Target, a thioredoxin from Bacillota: MLKHIENTNEFLEATKGKKALVDFFAVWCGPCNALGPILEKIASEHEGIDIIKVDVDKAPEIAAKYGIQSIPTLILFEDGKAIDMRVGYLPEDSLLRFAKLK

Starting binder, a 124-residue nanobody: QVQLQESGGGLVQAGESLRLSCAASGGTSSLKRMGWFRQAPGKEREFVASITVKFGGTYAMDFVKGRFTISRDNSKNTLYLQMNSLKPEDTAVYYCAASDDYGNIHDEEDYDYWGQGTQVTVSS

Predicted structure:
Amino acid sequence: MLKHIENTNEFLEATKGKKALVDFFAVWCGPCNALGPILEKIASEHEGIDIIKVDVDKAPEIAAKYGIQSIPTLILFEDGKAIDMRVGYLPEDSLLRFAKLK
Amino acid sequence: QVQLQESGGGLVQAGESLRLSCAASGGTSSLKRMGWFRQAPGKEREFVASITVKFGGTYAMDFVKGRFTISRDNSKNTLYLQMNSLKPEDTAVYYCAASDDYGNIHDEEDYDYWGQGTQVTVSS
Repeated sequence: MLKHIENTNEFLEATKGKKALVDFFAVWCGPCNALGPILEKIASEHEGIDIIKVDVDKAPEIAAKYGIQSIPTLILFEDGKAIDMRVGYLPEDSLLRFAKLK
Repeated sequence: QVQLQESGGGLVQAGESLRLSCAASGGTSSLKRMGWFRQAPGKEREFVASITVKFGGTYAMDFVKGRFTISRDNSKNTLYLQMNSLKPEDTAVYYCAASDDYGNIHDEEDYDYWGQGTQVTVSS
């Protein structure tokens, strides 16, 4: 499932699950836009992960909470804990490995 | 097992600079973030700045932005806080902190390891 999250309470609920992949992005960010279709594909093909999209311009307080200084930034949550982080674009194969889907 | 030891505090005059150090020892390979907090007399401890160990990305609060610079020497496992243009309101005990995950950088509860603090006093 892929969700766009704009407030802190929704974010906390969305990241509580067994596995969530958070994408911090902005609409003006070229590499972020290249990553979007890949995330949509992963969300459609894999049931064991929630994809959480956070627009840093619409939810700056969430970005600040996690110290986001560059976009795209990906954070992998497992059981509510932010266990891994990547900065920058990843092609699909690398993204699947980052999310522990392959 | 991770132990953090701050040093470099002291008494300085307003406008001067200080550099704080925090030596990390023990099982430091698990560390994901390090940061500085401070506690002024009669106030709660507050977040100052953080660095992401793997990527070196930094964040600093607006009240120190442009004046304080956080950095890390990976070869020495040492965190630094360069404090320039010090003001009397920067007077506090400064704490080094470290975390095993990428959680909320502002929340003390998300930091697993803490130093004992170093006093910085800025006189006018």

The target site spans a helix (Ala64, Lys65, Tyr66), the loop after it (Gly67, Gln69), and strand residues Ile75 and Lys81 through Val87. The nanobody's CDR3 contacts both helix and strand, CDR2 meets the loop and the strand's far end, and Arg33 in CDR1 reaches the target's Tyr66. Numbering is sequential along each chain, with no antibody scheme applied.

All structures and binding outcomes here are predicted; none is measured. Each step is compared with the parent sequence, the leading design at that point.

## Step 1: K54L+G103K

The predicted grip of the K54L+G103K variant on the target loosens sharply. In CDR2, Leu54 removes a positive charge near the target's Arg86. In CDR3, Lys103 adds a long, charged side chain where glycine grazes target Lys65, Tyr66 and Ala82. No reliable complex emerges. Crowding or repulsion at 103 may outweigh any relief at 54, but the effects cannot be separated.

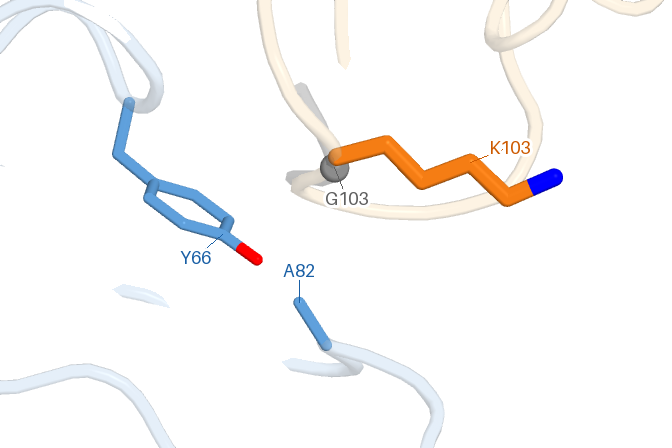
G103K near target Tyr66 and Ala82, with the old residue in gray, the new in orange and the target in blue. Here and below, any dashes link polar atoms that lie close in one sampled model; the text follows the consensus of the predictions, so the two can differ.

## Step 2: D101Q+I105W

Modelled with the target, the D101Q+I105W variant seems a much weaker binder. The parent's Asp101 rests against target Lys81, while its Ile105 makes a backbone hydrogen bond with target Lys65 and lies against Gly67. The variant's placement is uncertain. Tryptophan may be too bulky here, though Gln101 could also contribute.

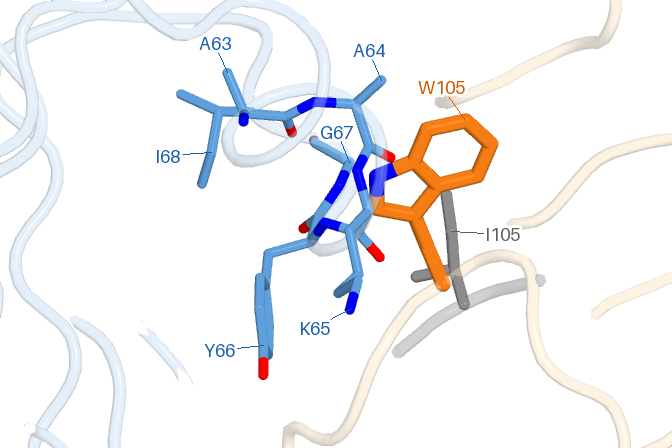
I105W beside target Ala63 through Ile68, with the variant laid onto the parent's pose.

## Step 3: F55Y+D101T

F55Y+D101T reads as a gain for predicted binding. Tyr55 keeps phenylalanine's contacts with target Met85, Arg86 and Val87 and adds hydrogen bonds to the backbone of Met85 and Val87. Thr101 gives up the contact with target Lys81 and only brushes Ala82. The new hydroxyl at 55 is a plausible cause, though not isolated. Both mutations enter the parent sequence.

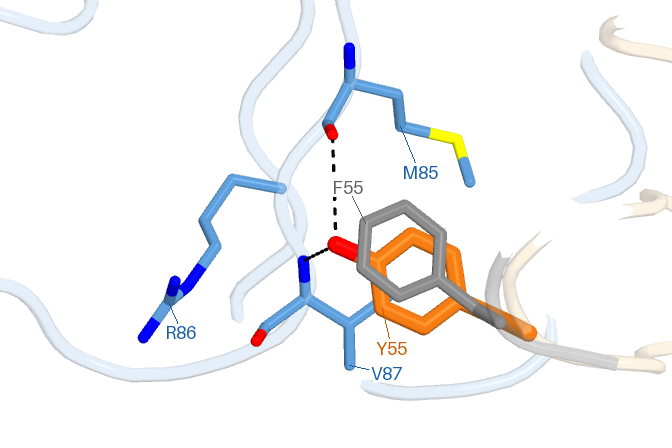
F55Y with target Met85, Arg86 and Val87.

## Step 4: Y55P+Y59N

Adding Y55P+Y59N to the binder should make binding much weaker. Pro55 has no lasting contact with the target, losing both the ring packing and the hydrogen bonds along the strand. Asn59 touches target Gly67, whereas the parent's Tyr59 meets Ala64. The lost contacts at 55 are the likelier cause, and proline could also distort CDR2.

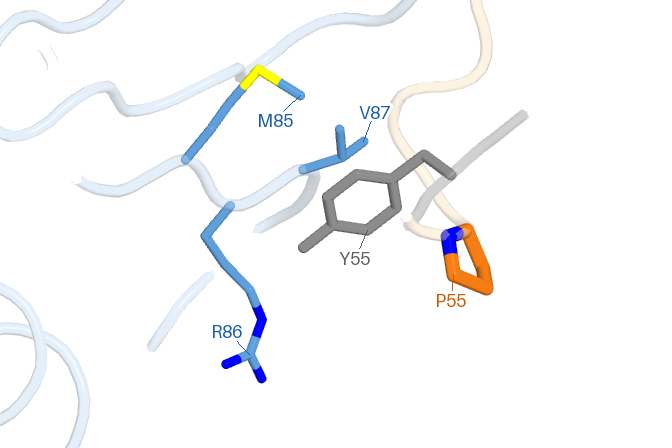
Y55P with target Met85, Arg86 and Val87.

## Step 5: Y102F

The prediction is that Y102F greatly weakens binding. Like tyrosine, Phe102 in CDR3 makes a backbone hydrogen bond with target Ala82 and lies against Ile83, Asp84 and Met85. Only a hydroxyl is removed, and the unchanged contacts do not explain the loss.

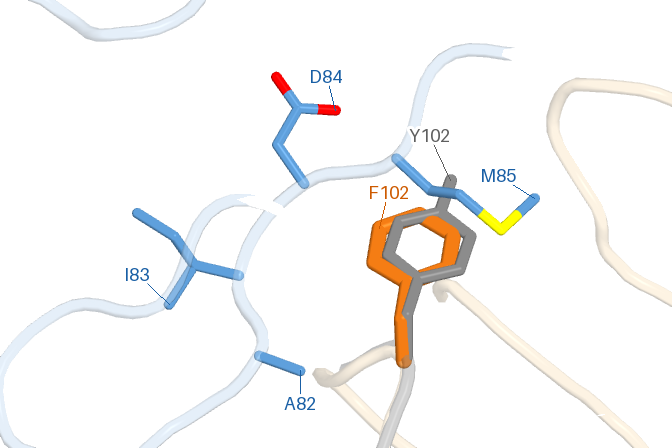
Y102F with target Ala82 through Met85.

## Step 6: Y55F+T58S

The modelled grip of the Y55F+T58S variant loosens. Phe55 still covers target Met85 through Val87 but cannot hydrogen-bond to their backbone through its side chain. Ser58, like threonine, only skims target Gln69. Read alongside step 3, this suggests that the Tyr55 hydroxyl helps, although both comparisons include another mutation.

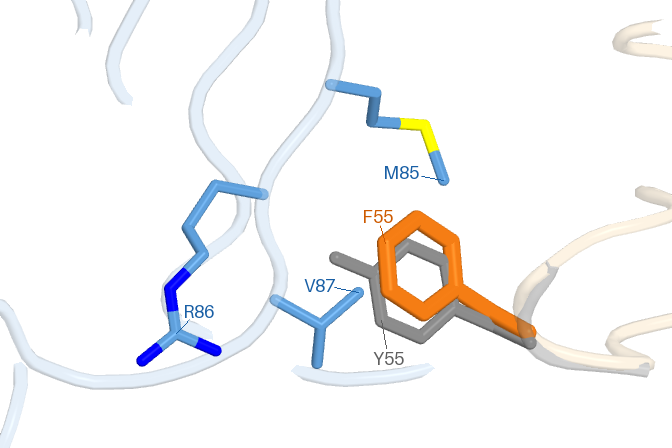
Y55F with target Met85, Arg86 and Val87.

## Step 7: T101M+H106Y

In the modelled complex, the T101M+H106Y variant appears to be a stronger binder. Met101 reaches target Lys81 and Ile83, where threonine only brushes Ala82. Tyr106 settles against target Ala64 and Lys65, which histidine touches only lightly in the parent. Both larger side chains probably bury more nonpolar surface, including the lysines' hydrocarbon stems.

Elsewhere, binder Thr58 gains a backbone hydrogen bond to target Gln69, binder Ile105 gains contact with target Gly67, and Tyr55 loses its bond to target Met85. Both mutations are carried forward, sharing the credit.

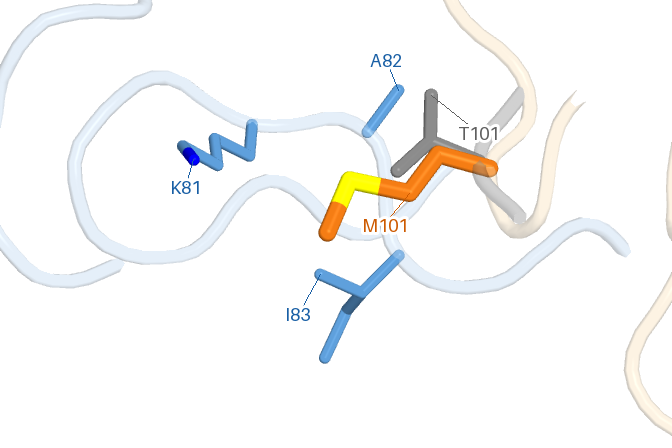
T101M with target Lys81, Ala82 and Ile83.

## Step 8: Y55F+G103Y

Y55F+G103Y comes out as a large loss for predicted binding, with no dependable placement on the target. Phe55 lacks the hydroxyl that bonds to target Val87, and Tyr103 puts a ring where glycine sits close to target Lys65, Tyr66 and Ala82. The milder loss with Y55F in step 6 points toward Tyr103, though the parent and accompanying mutation differ.

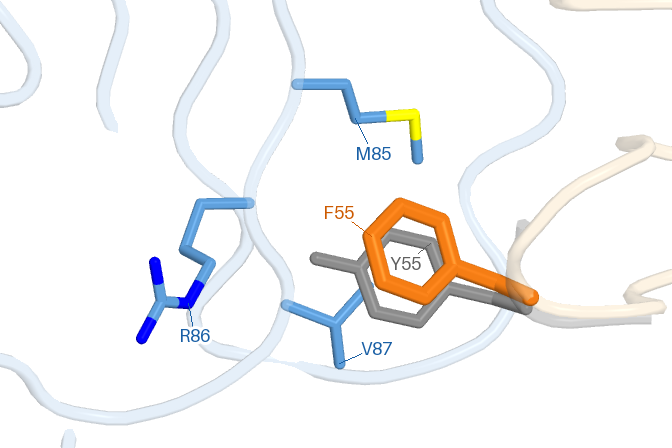
Y55F beside target Met85 through Val87, with the variant laid onto the parent's pose.

## Step 9: T58Y+G103I

With T58Y+G103I added, binding is expected to be far weaker. Tyr58 loses threonine's backbone hydrogen bond to target Gln69, and Ile103 only grazes target Lys65 and Tyr66, no longer reaching Ala82. Binder Tyr59 gains hydrogen bonds to the backbone of target Gly67 and Ile68, evidently without compensating. Either bulkier side chain could be displacing its loop.

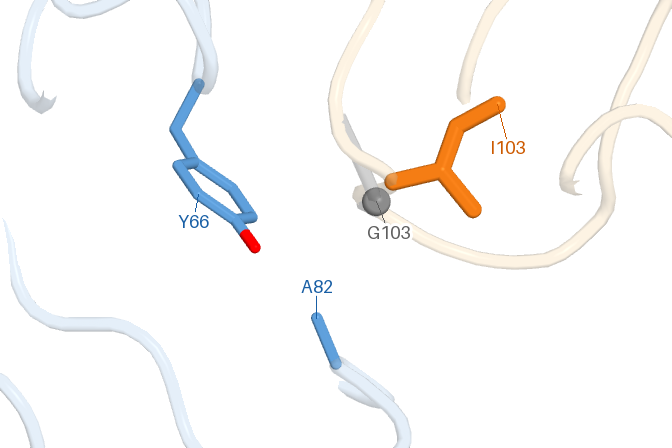
G103I near target Tyr66 and Ala82.

## Step 10: Y102H

By the prediction, Y102H weakens binding severely. The parent's Tyr102 bonds to target Ala82 through its backbone and spreads over Ile83 through Met85. With histidine, the complex cannot be modelled reliably. The smaller, more polar ring may be a poor match for this partly nonpolar stretch.

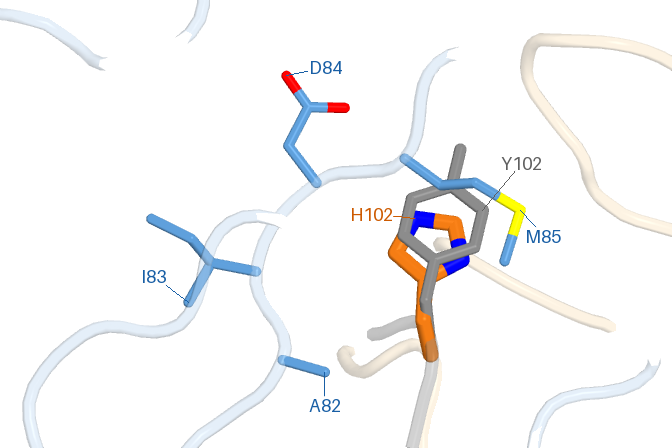
Y102H with target Ala82 through Met85.

## Step 11: Y59S

The predicted grip of the Y59S variant tightens. In CDR2, Ser59 trades tyrosine's contact with target Ala64 for a hydrogen bond to target Gln69. A short side chain seems to place its hydroxyl well for that polar partner, making the ring dispensable. Y59S joins the parent sequence.

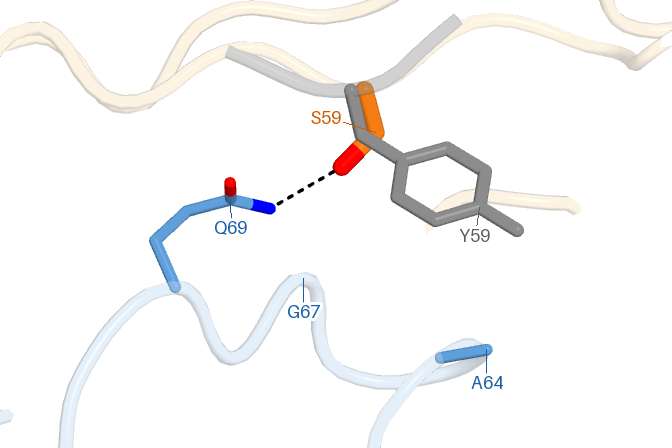
Y59S with target Ala64, Gly67 and Gln69.

## Step 12: Y102I

Modelled on the target, the Y102I variant looks like a weaker binder. Ile102 keeps the backbone bond to target Ala82, adds one to Ile83, and contacts Ala82 through Met85. Binder Lys32 gains a salt bridge with target Asp84 and binder Gly103 a backbone bond with target Ala82, while Tyr106 loses contact with target Ala64.

The added bonds do not produce a predicted gain. Nor do the contacts explain why isoleucine costs less than phenylalanine does against an earlier parent.

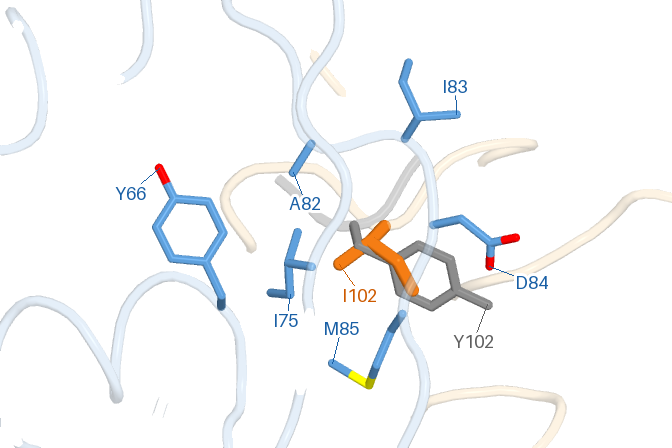
Y102I with target Tyr66, Ile75 and Ala82 through Met85.

## Step 13: I105V

I105V counts as a loss for computed binding. Val105 keeps the backbone hydrogen bond with target Lys65, but leans on that residue instead of Gly67. Binder Ser59 also loses its bond to target Gln69. Isoleucine's extra carbon may give the right reach toward the target loop, with valine too short and tryptophan possibly too large.

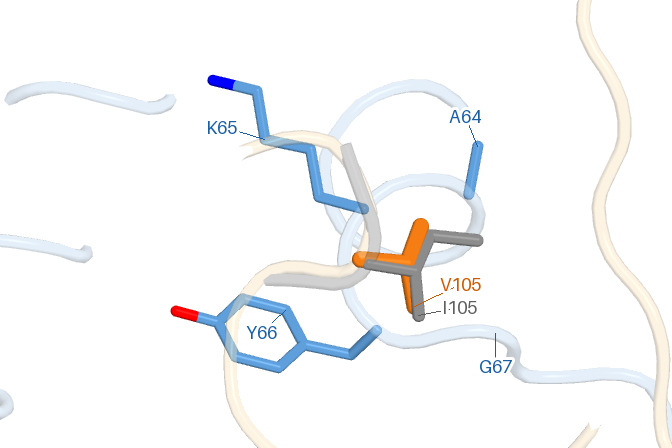
I105V with target Ala64 through Gly67.

## Step 14: R33S+Y102H

Introducing R33S+Y102H should leave binding much weaker, and the model finds no trustworthy arrangement. Serine is probably too short to reproduce Arg33's hydrogen bond to the backbone of target Tyr66, and histidine replaces the tyrosine lying along target Ile83 through Met85. Y102H alone is already very costly, so this step says little about position 33.

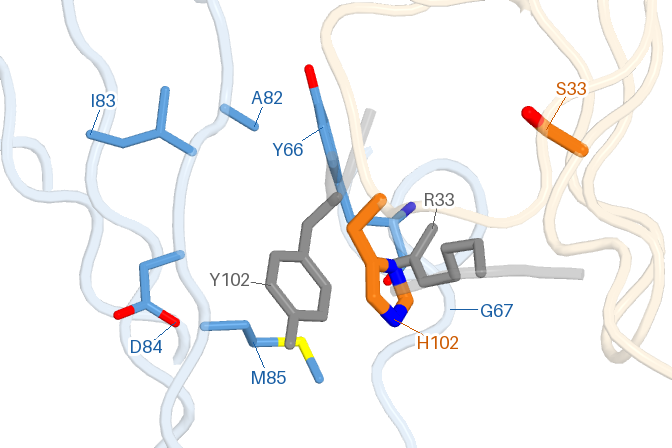
R33S and Y102H with target Tyr66, Gly67 and Ala82 through Met85.

## Step 15: T52R+G103A

T52R+G103A is predicted to weaken binding greatly, leaving the binder's position uncertain. Arg52 brings bulk and charge to a CDR2 site that only skims target Met85. Ala103 adds just a methyl group near target Lys65, Tyr66 and Ala82. Every replacement of Gly103 accompanies a large loss, suggesting a need for its small size or backbone freedom, but none is tested alone.

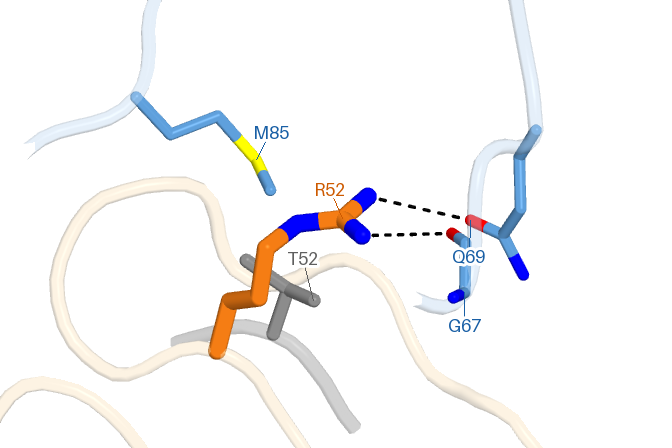
T52R near target Gly67, Gln69 and Met85.

## Step 16: R33G

The computed grip of the R33G variant loosens drastically, and no convincing complex remains. Glycine removes the CDR1 side chain that hydrogen-bonds to the backbone of target Tyr66. As a single mutation, it shows that the prediction depends on Arg33, probably for that bond and perhaps for support of neighbouring binder loops.

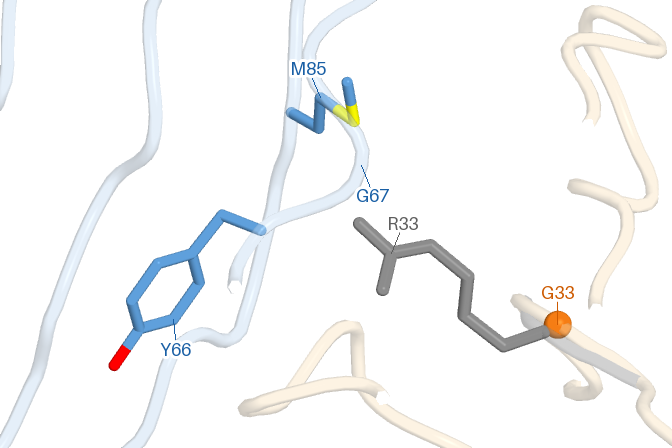
R33G near target Tyr66, Gly67 and Met85, with the variant laid onto the parent's pose.

## Step 17: R33A+K54I

As modelled, the R33A+K54I variant seems a far weaker binder, with no well-defined placement. Ala33 cannot supply arginine's bond to target Tyr66. Ile54 replaces a lysine that, in this parent, only brushes target Met85. Given step 16, losing arginine could account for the result, leaving the effect of Ile54 unknown.

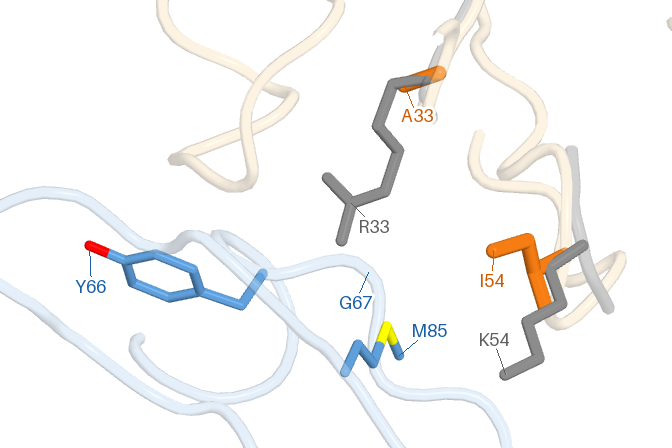
R33A and K54I near target Tyr66, Gly67 and Met85, with the variant laid onto the parent's pose.

## Step 18: Y106G

Y106G amounts to a major loss for predicted binding. Without the ring against target Ala64 and Lys65, position 106 has no consistent contact. Binder Tyr55 and Ser59 also lose their bonds to target Val87 and Gln69, respectively. New links form, a backbone bond from binder Gly103 to target Ala82 and a salt bridge from binder Asp110 to target Lys81, but do not compensate. Tyr106 appears to steady the wider interface.

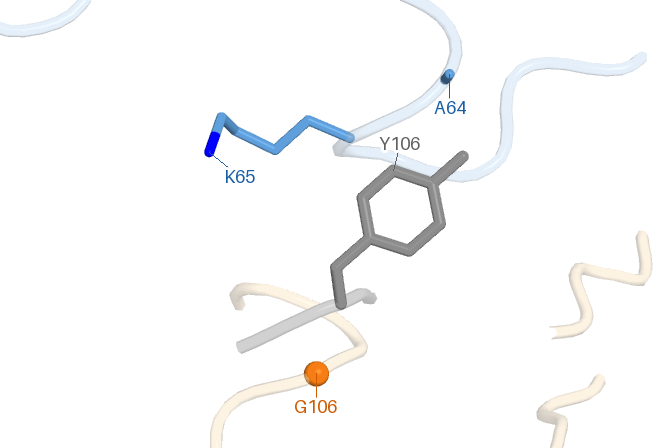
Y106G with target Ala64 and Lys65.

## Step 19: G57V

Putting G57V into the binder is expected to make binding weaker. Val57 presses against target Gln69, which glycine only grazes, but binder Thr58 loses its backbone bond to that residue and Tyr55 loses its bond to target Val87. The branched side chain probably shifts CDR2, costing more than the added contact provides.

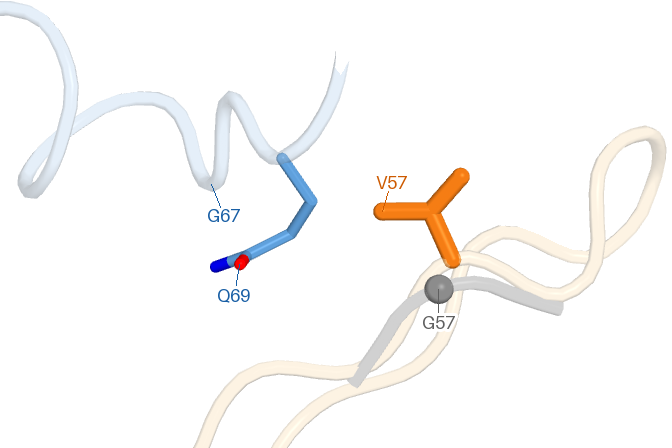
G57V with target Gly67 and Gln69.

## Final design

The best design is the one from step 11, carrying F55Y+Y59S+D101M+H106Y. Its predicted binding is far better than the starting binder's, and its interface is modelled with confidence.

Final sequence: QVQLQESGGGLVQAGESLRLSCAASGGTSSLKRMGWFRQAPGKEREFVASITVKYGGTSAMDFVKGRFTISRDNSKNTLYLQMNSLKPEDTAVYYCAASDMYGNIYDEEDYDYWGQGTQVTVSS

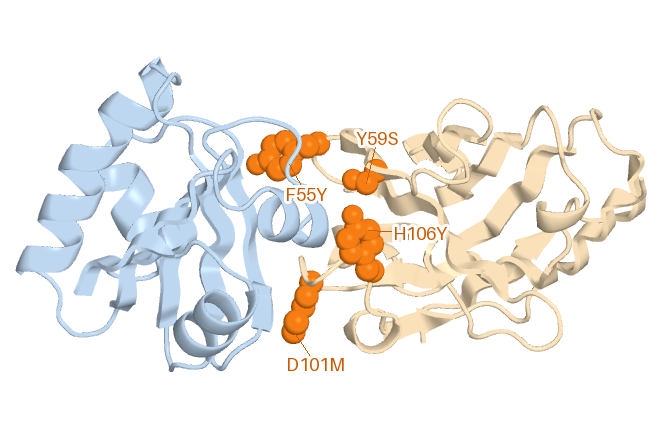
The final complex, with the target in pale blue, the binder in pale orange and side chains changed from the start as orange spheres.

## What the target wants

Along the target strand, the predictions favor tyrosine at binder position 55, covering Met85 through Val87 and bonding to the Val87 backbone. They also favor tyrosine at 102, beside Ile83 through Met85, over every replacement tried. A long nonpolar side chain such as methionine appears to suit 101, against target Lys81 and Ile83, though that gain is shared with Tyr106.

At the target helix and loop, they favor binder Arg33 for its reach to the Tyr66 backbone, Ile105 against Gly67, and a ring at 106 over Ala64 and Lys65, which binder Asn104 also contacts. Target Gln69 is served by hydrogen bonds from the binder's Thr58 backbone and a small polar residue, serine, at 59.

The predictions argue against shortening binder residues 33, 105 or 106 and against adding bulk at Gly57. With less certainty, because the evidence comes from paired mutations, they disfavor replacing Gly103, placing tryptophan at 105 or removing the Tyr55 hydroxyl. A new contact is not enough when it comes at the expense of those already holding the CDR loops against the target.